# Redesigning a nanobody against 4a-hydroxytetrahydrobiopterin dehydratase

The target, 4a-hydroxytetrahydrobiopterin dehydratase from Oceanospirillales: MSQCLEETALQTALAAMPGWEHLLVDGADAIGKCWHFADFAGAFRMAEQVAALAEERNHHPRMTVDWGKLTILWWSHEAGGVTSADLQMAQGCDAISG

The starting binder, a 122-residue nanobody: QVQLAESGGGLVQAGGSLRLSCAASGRTENLDAMGWFRQAPGKERDFVAGIRVRTGKIYYADSVKGRFTITRDNYKNTLYLQMDSLKPEDTAVYYCKGFFRPDGDPISYPVWGQGTLVTVSS

The two are predicted to dock like this:
């Protein structure tokens, strides 16, 4: 069972992850990032790639696909916050976007 | 929308005390958490202390435990940081941070104040 990062550890990790922000989702610590595209199809195409990674790793995000924009949030509901697994998935998203 | 304004910074001798205030205004009922960060010249912004508004749960960085106390006045929507036993290494710009949740949104986003300078001389 992964443990939630304490505030200091979370802030240190985020300093090394450009574009990822500390957020709360229903009061739980989360990290989020937004990507921009020319159209809806571009945003959806990246969401499909992230979905495939999520299935492969059995760890799933919240994704919001808007015209020209994909928003991805990571947190571990069972842990009530951000774990090392969430950080790894976020890095995977960065690798997908290039 | 919410605005955060810090006050109470200044020059203090080592071993002394100082109390910082962060007044929140605007849609303050939508703040889910508040806290203090600090940034020394040439360094990253570091966590100091935080509070979850609904539960009252409080967190401290190890470097300030036992010396600093975070409290919140629910009526005035003001966050305080009582800093005791101050050391030269506590010298920094102190920032108030809040997590603001827009209506109809499950996400709370960071909001920052402008900062207040604390200088601790030996």
């Amino acid at each position: 069972m992964s443990q939630c990062l304490e505030e200091t550890a979370l802030q240190t990790a985020l300093a090394a992850m450009p574009g990822w922000e500390h957020l709360l989702v229903d009061g739980a610590d989360a990290i989020g990032k937004c990507w921009h595209f020319a159209d809806f199809a571009g945003a959806f195409r990246m969401a499909e790639q992230v979905a495939a990674l999520a299935e492969e790793r059995n760890h799933h995000p919240r994704m919001t696909v808007d015209w020209g924009k994909l928003t991805i949030l990571w947190w571990s509901h069972e842990a009530g916050g951000v774990t090392s697994a969430d950080l790894q998935m976020a890095q995977g998203c960065d690798a997908i976007s290039g | 929308q919410v605005q955060l304004a810090e006050s109470g910074g200044g020059l203090v001798q080592a071993g002394g005390s100082l109390r910082l205030s962060c007044a929140a205004s605007g849609r303050t009922e939508n703040l889910d958490a508040m806290g203090w960060f600090r940034q020394a010249p040439g360094k990253e912004r570091d966590f100091v202390a935080g509070i979850r508004v609904r539960t009252g749960k409080i967190y401290y960085a190890d470097s300030v435990k036992g010396r600093f106390t975070i409290t919140r006045d629910n009526y005035k929507n003001t966050l305080y940081l009582q800093m005791d036993s101050l050391k030269p290494e506590d010298t920094a710009v102190y920032y108030c941070k809040g997590f603001f949740r827009p209506d109809g949104d499950p996400i709370s986003y960071p909001v920052w104040g402008q900062g207040t300078l604390v200088t601790v001389s030996s």

The site centres on a target strand containing His22, Leu23 and Leu24. The nanobody's CDR3 loop lies along it, its CDR2 loop reaches target Asp29, and its framework residues Phe37 and Phe47 rest against a helix at target Gln11 and Glu7, respectively.

Every structure and binding outcome here is computed, not measured. Residues are numbered sequentially along each chain, without an antibody numbering scheme. All substitutions are in the nanobody, and each variant is compared with the current lead, initially the starting design.

## Arg54Leu

The prediction places Arg54Leu about level with the current lead. Neither side chain makes lasting contact with the target from this CDR2 position, which probably explains why losing the charge matters so little.

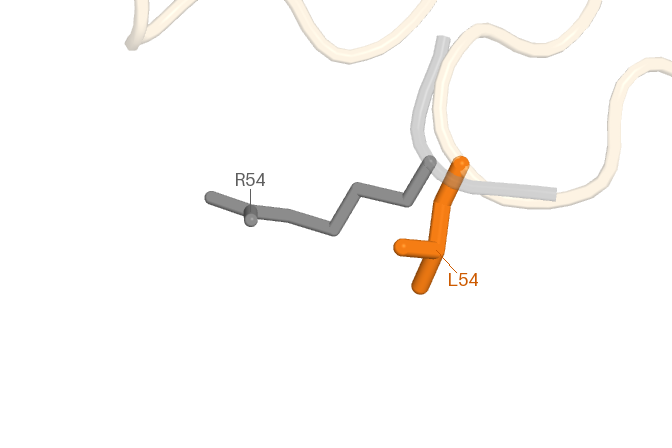
Arg54Leu, with no target residue near enough to draw; close-ups show old side chains in gray, new ones in orange and target residues in blue. These views use one predicted model apiece and draw its polar contacts as dashes; the text counts only contacts that most of the models share.

## Asp32Leu/Pro106Arg/Ser108Val/Pro110Ile

Under Asp32Leu/Pro106Arg/Ser108Val/Pro110Ile, predicted binding is strongly disfavoured. In the lead, CDR3 residues Pro106 and Ser108 form backbone hydrogen bonds with target Asp26 and Leu24, respectively. The variant has no reliable docked position. Such bonds depend on loop shape, which replacing prolines could disturb, but no single substitution can be blamed.

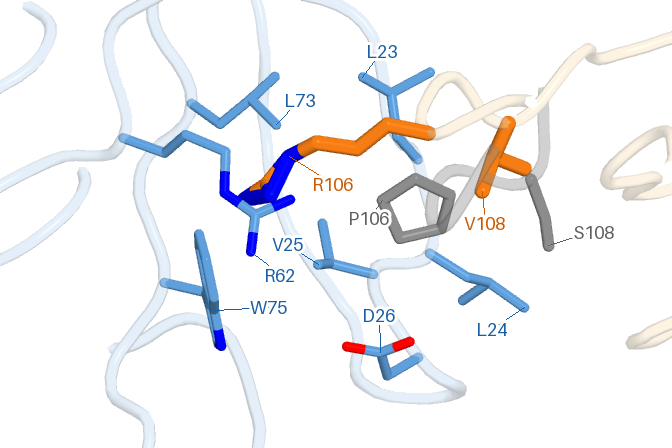
Ser108Val and Pro106Arg laid onto the lead's pose, near target Leu24, Asp26 and Arg62.

## Asp32Pro/Ile107Met/Ser108Gly/Tyr109Phe

There is reason to expect much weaker binding from Asp32Pro/Ile107Met/Ser108Gly/Tyr109Phe. The lead's Ile107 sits against target Leu23 and Leu73, and Tyr109 also meets Leu23. Flexible methionine and glycine might loosen this stretch, although the variant's placement is too uncertain to tell.

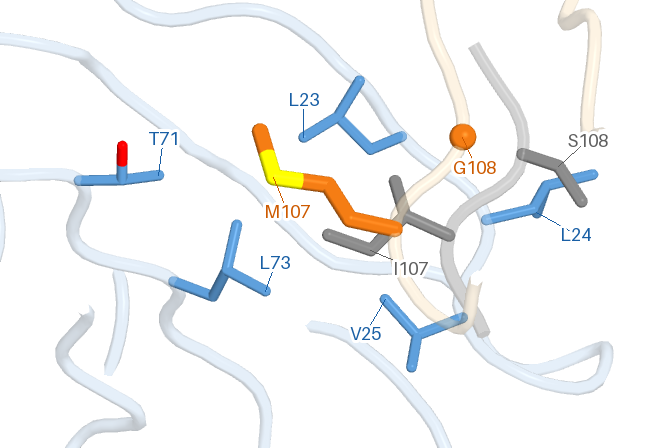
Ile107Met and Ser108Gly beside target Leu23, Leu24 and Leu73.

## Arg52Tyr

Should Arg52Tyr be made, recognition is predicted to deteriorate. Arg52, in CDR2, forms a salt bridge with target Asp29 and a hydrogen bond to the backbone of Gly27. Tyrosine instead hydrogen-bonds to target Glu7 and Asp29 and leans on Leu24. These neutral contacts apparently cannot replace a positive charge in an acidic neighbourhood.

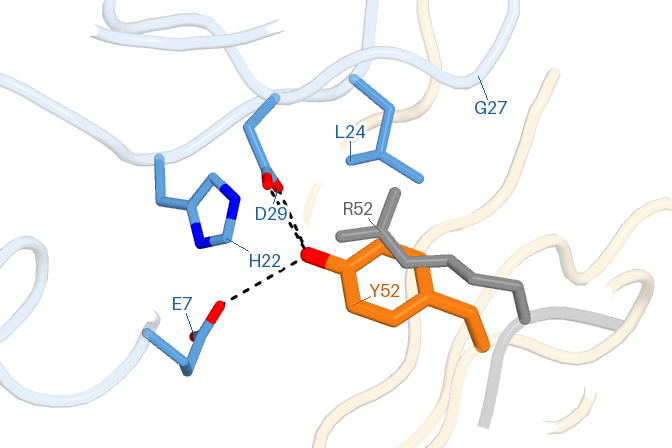
Arg52Tyr among target Glu7, Leu24, Gly27 and Asp29.

## Arg52Lys/Phe99Leu/Ile107Tyr/Tyr109Arg

For Arg52Lys/Phe99Leu/Ile107Tyr/Tyr109Arg, the predicted call is a large loss of binding. The lead's Phe99, in CDR3, covers target His22, Leu23 and Leu24. Leucine offers less surface there, while tyrosine at 107 may crowd target Leu23 and Leu73. Without a dependable model of the complex, both explanations remain guesses.

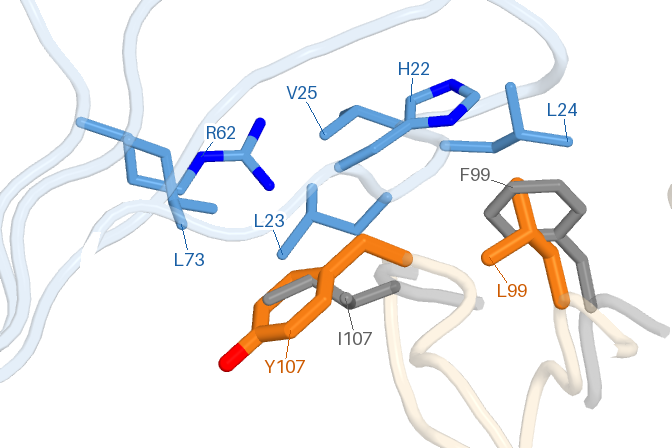
Ile107Tyr and Phe99Leu near target His22, Leu23, Leu24 and Leu73.

## Arg52Gly/Pro106Ala/Ile107Val/Ser108Asn

Modelling puts Arg52Gly/Pro106Ala/Ile107Val/Ser108Asn far below the current lead, with no settled binding arrangement. Glycine removes the charge that pairs with target Asp29, and valine shortens the side chain reaching Leu23 and Leu73. Either could contribute, as could the changes flanking position 107.

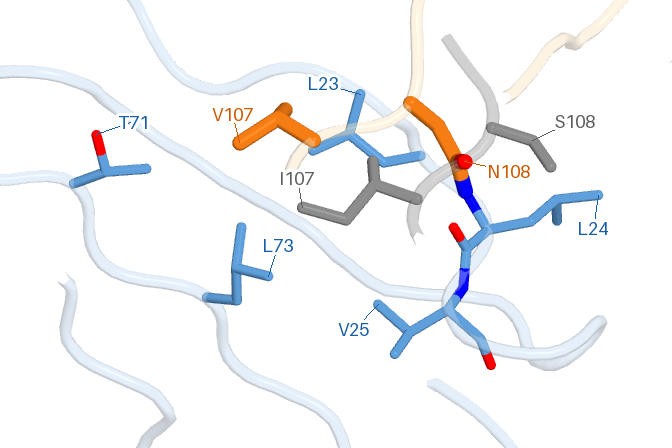
Ile107Val and Ser108Asn laid onto the lead's pose, near target Leu23, Leu24 and Leu73.

## Tyr109Arg

With Tyr109Arg alone, the modelled interaction is essentially unaffected, and the lead stays. Arginine lies against target Leu23 as tyrosine did, plausibly using the hydrocarbon part of its side chain. The aromatic ring therefore seems dispensable.

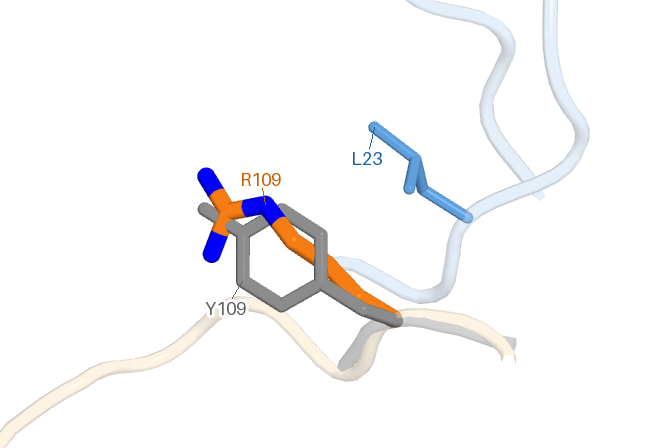
Tyr109Arg next to target Leu23.

## Asp32Tyr/Ile107Met/Tyr109Trp/Pro110Ser

Asp32Tyr/Ile107Met/Tyr109Trp/Pro110Ser is expected to make binding much weaker, and the variant cannot be placed reliably. In the lead, CDR1's Asp32 only grazes target Leu24, and Pro110 brushes His22 and Leu23. Added bulk or a slacker CDR3 could be responsible, but the contacts do not settle it.

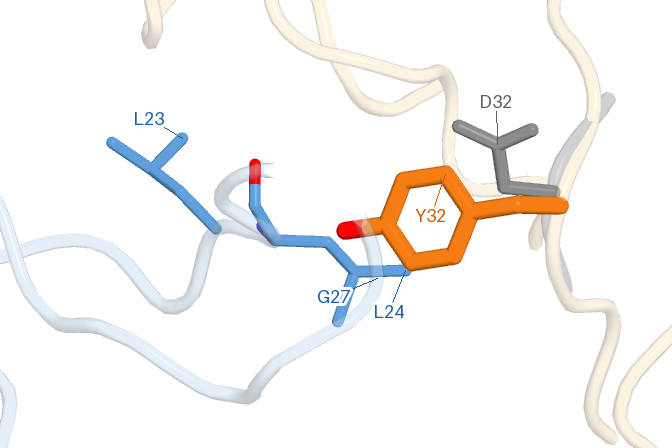
Asp32Tyr laid onto the lead's pose, near target Leu23, Leu24 and Gly27.

## Asp32Asn/Arg54Leu/Thr55Ser/Pro106Asp

With Asp32Asn/Arg54Leu/Thr55Ser/Pro106Asp, predicted recognition improves, and all four substitutions are carried forward in a new lead. Asp106 keeps the backbone hydrogen bond to target Asp26 and adds a salt bridge with target Arg62, which proline could not offer. Asn32 still only grazes target Leu24, and positions 54 and 55 remain without steady contact. The salt bridge is an attractive explanation, though this variant does not isolate it.

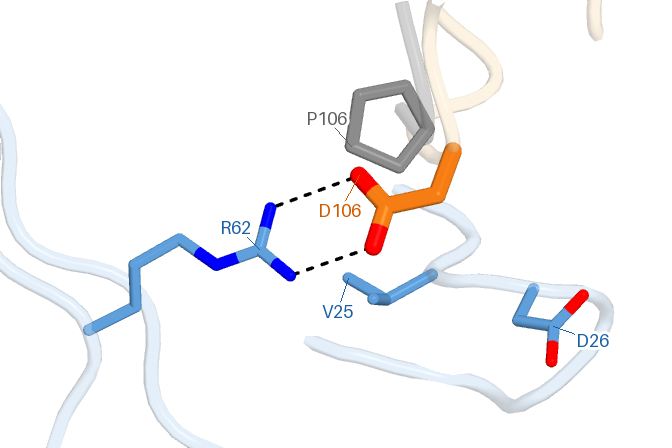
Pro106Asp beside target Val25, Asp26 and Arg62.

## Asn32Arg/Tyr59Ile/Asp106Ser/Pro110Phe

The computed verdict on Asn32Arg/Tyr59Ile/Asp106Ser/Pro110Phe is sharply reduced binding. Serine gives up the charge facing target Arg62, while phenylalanine replaces a proline that now rests against target Glu21 and Leu23. No trustworthy complex emerges, so the individual effects stay unresolved.

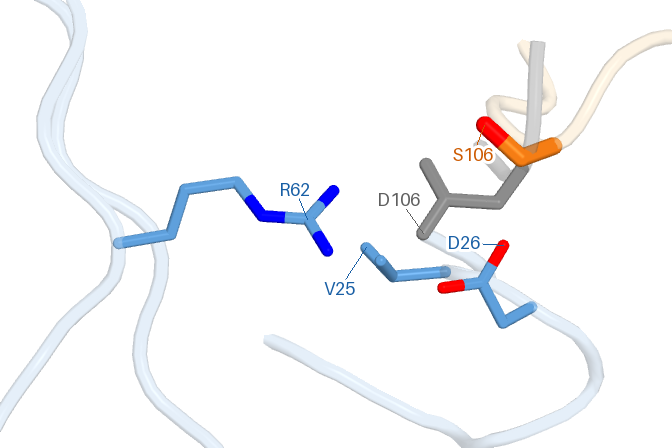
Asp106Ser near target Val25, Asp26 and Arg62.

## Asp106Asn/Ile107Leu/Ser108Thr/Tyr109Thr

The prediction puts Asp106Asn/Ile107Leu/Ser108Thr/Tyr109Thr far below the current lead, with its position on the target uncertain. Most of these swaps look conservative, but together they rewrite the segment bonded to the target backbone at Leu24 and Asp26. Lost charge and altered side-chain branching may add up.

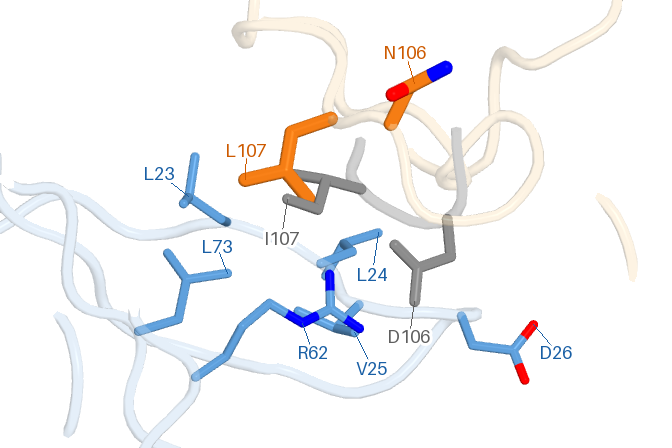
Ile107Leu and Asp106Asn laid onto the lead's pose, near target Leu23, Asp26, Arg62 and Leu73.

## Pro110Lys

Under Pro110Lys, the modelled interaction is heavily disfavoured. Lysine might seem a good partner for target Glu21, yet this substitution alone leaves no credible docked structure. Proline's ring touches target Glu21 and Leu23 and also restricts the binder's backbone, so it may hold CDR3 in shape.

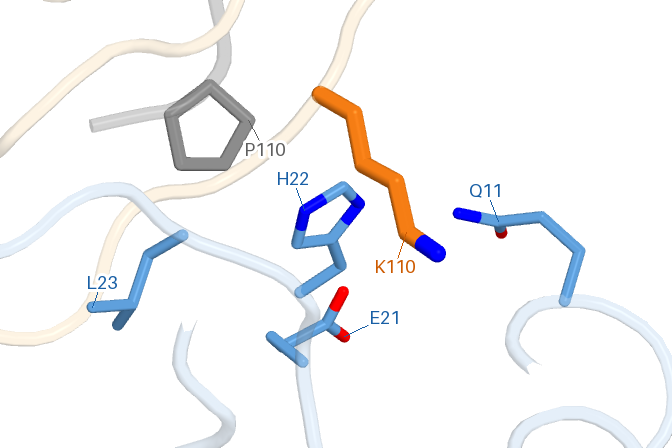
Pro110Lys near target Glu21, His22 and Leu23.

## Asp106Asn

There is reason to expect weaker binding from Asp106Asn. Asparagine keeps the backbone bond to target Asp26, makes further contact with that residue and hydrogen-bonds to Arg62, but the salt bridge is gone. Since the two side chains are nearly the same shape, the comparison suggests that the negative charge itself is valuable.

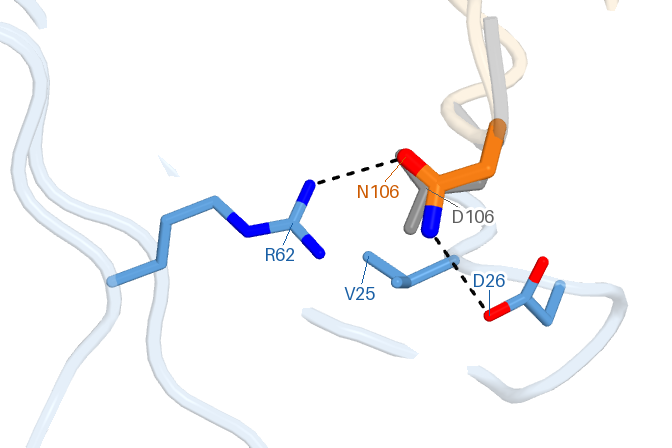
Asp106Asn beside target Asp26 and Arg62.

## Arg52Lys/Tyr59His/Ile107Ala/Ser108Arg

Should Arg52Lys/Tyr59His/Ile107Ala/Ser108Arg be made, predicted recognition deteriorates steeply, leaving the docking unresolved. In this lead, Arg52 forms salt bridges with target Glu7 and Asp29, which lysine may span less well despite its charge. Alanine at 107 also removes most of the side chain meeting target Leu23 and Leu73, so lysine cannot be singled out.

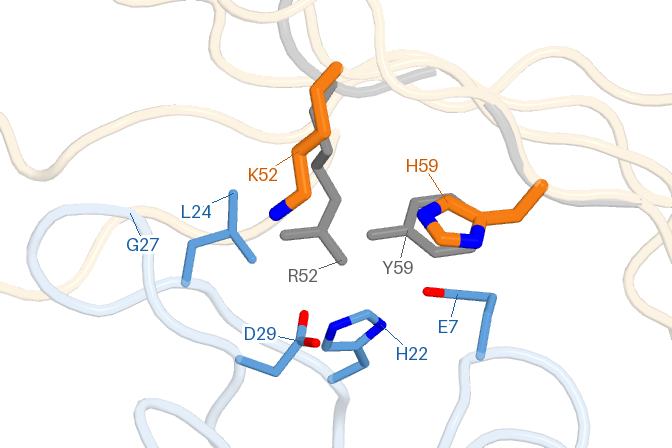
Arg52Lys and Tyr59His laid onto the lead's pose, near target Glu7, Leu24 and Asp29.

## Ala33Pro

For Ala33Pro, the predicted call is enhanced binding, and this variant becomes the current lead. Alanine in CDR1 scarcely reaches target Leu24, whereas proline's larger nonpolar ring settles against it. Elsewhere, binder Phe47 gains contact with target Thr8, and binder Tyr59 with target Glu6. This suggests that the nanobody also seats itself a little differently.

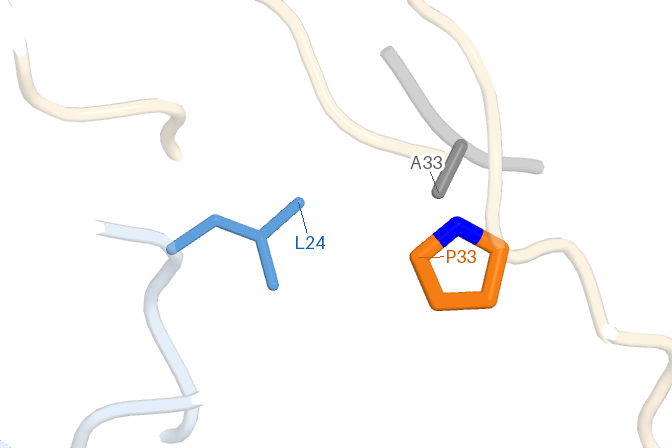
Ala33Pro next to target Leu24.

## Pro110Tyr

Modelling places Pro110Tyr far below the current lead. Proline's contact with target Glu21 gives way to a complex that cannot be modelled with confidence. Lysine and tyrosine differ greatly yet fare alike here, which points to a need for proline's compact size or backbone restraint.

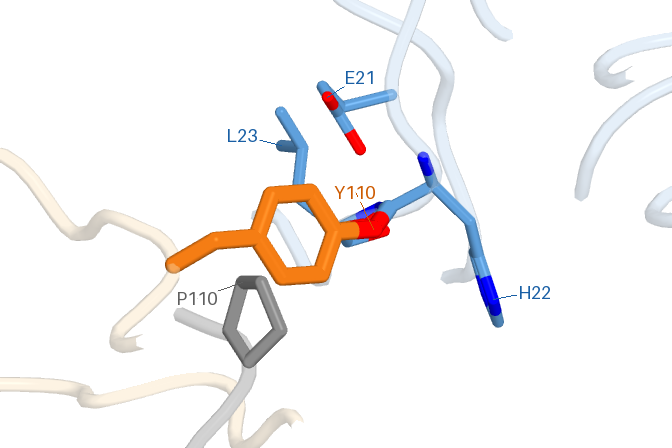
Pro110Tyr near target Glu21, His22 and Leu23.

## Pro33Thr/Lys57Leu/Asp106Gln/Ser108Arg

Under Pro33Thr/Lys57Leu/Asp106Gln/Ser108Arg, predicted binding is strongly disfavoured, with no clear placement on the target. The lead's Lys57, in CDR2, pairs with target Glu6, and Asp106 pairs with target Arg62. This variant neutralises both binder residues and changes Pro33 and Ser108, which touch target Leu24, so several causes are plausible.

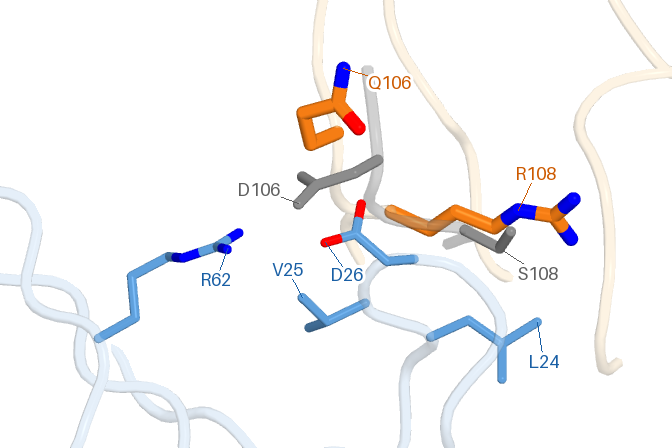
Asp106Gln and Ser108Arg near target Leu24, Asp26 and Arg62.

## Arg52Ala/Asp106Glu/Ile107Leu/Tyr109Ile

Arg52Ala/Asp106Glu/Ile107Leu/Tyr109Ile is expected to bind far more weakly, and its orientation is undetermined. Alanine cannot pair with target Glu7 or Asp29. Glutamate keeps the charge at 106 but extends it, in a spot where target Asp26 is already close enough to repel. Neither effect is tested alone.

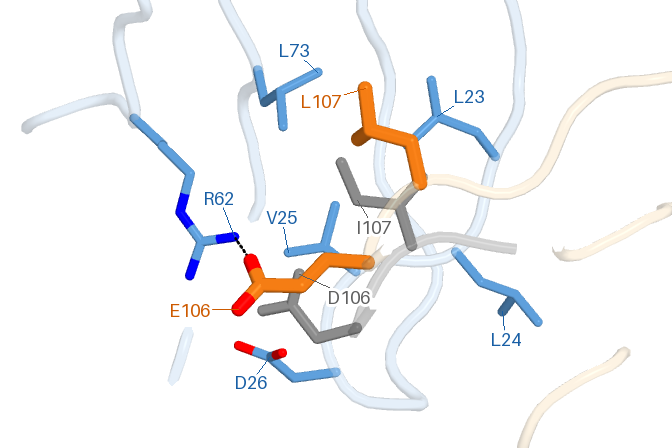
Ile107Leu and Asp106Glu near target Leu23, Asp26, Arg62 and Leu73.

## The final design

The best design overall carries Asp32Asn/Ala33Pro/Arg54Leu/Thr55Ser/Pro106Asp. It is predicted to bind far better than the starting nanobody, and its interface is modelled with confidence.

Final sequence: QVQLAESGGGLVQAGGSLRLSCAASGRTENLNPMGWFRQAPGKERDFVAGIRVLSGKIYYADSVKGRFTITRDNYKNTLYLQMDSLKPEDTAVYYCKGFFRPDGDDISYPVWGQGTLVTVSS

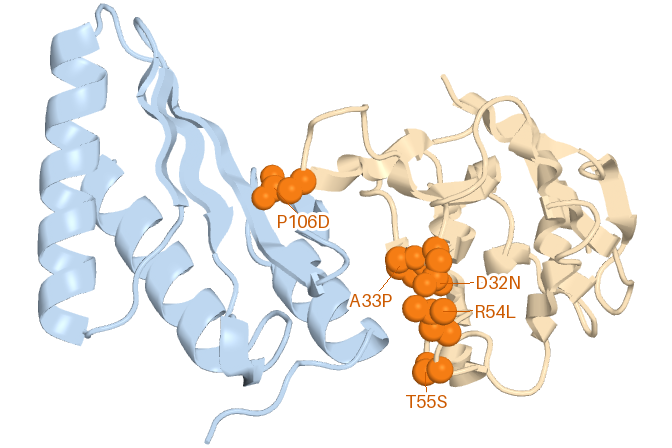
The final complex, with the target in pale blue, the binder in pale orange and side chains that differ from the start as orange spheres.

## What this target wants from a binder

The predictions favour a nonpolar centre over the target strand. Binder Phe99 covers His22 through Leu24, Ile107 meets Leu23 and Leu73, and Pro33 improves on alanine against Leu24. Binder positions 106 and 108 secure CDR3 through backbone hydrogen bonds to target Asp26 and Leu24. Along the target helix and adjoining loop, aromatic Phe37, Phe47 and Tyr59 supply further packing.

Around that centre, the models favour complementary charges: Arg52 for target Glu7 and Asp29, and Asp106 for target Arg62, despite nearby Asp26. The neutral replacements tried singly at these positions both lower predicted binding. Binder Lys57 and Arg101 also pair with target Glu6 and Asp26, respectively, though neither is tested alone.

Positions 54 and 109 each tolerate the one substitution tried in isolation. The predictions argue against replacing Pro110, at least with lysine or tyrosine, and against changing several residues from 106 to 110 at once. Every variant altering Phe99, Ile107 or Ser108 fares much worse in the models, but always alongside other substitutions, so keeping that phenylalanine, isoleucine and serine is prudent rather than a demonstrated requirement.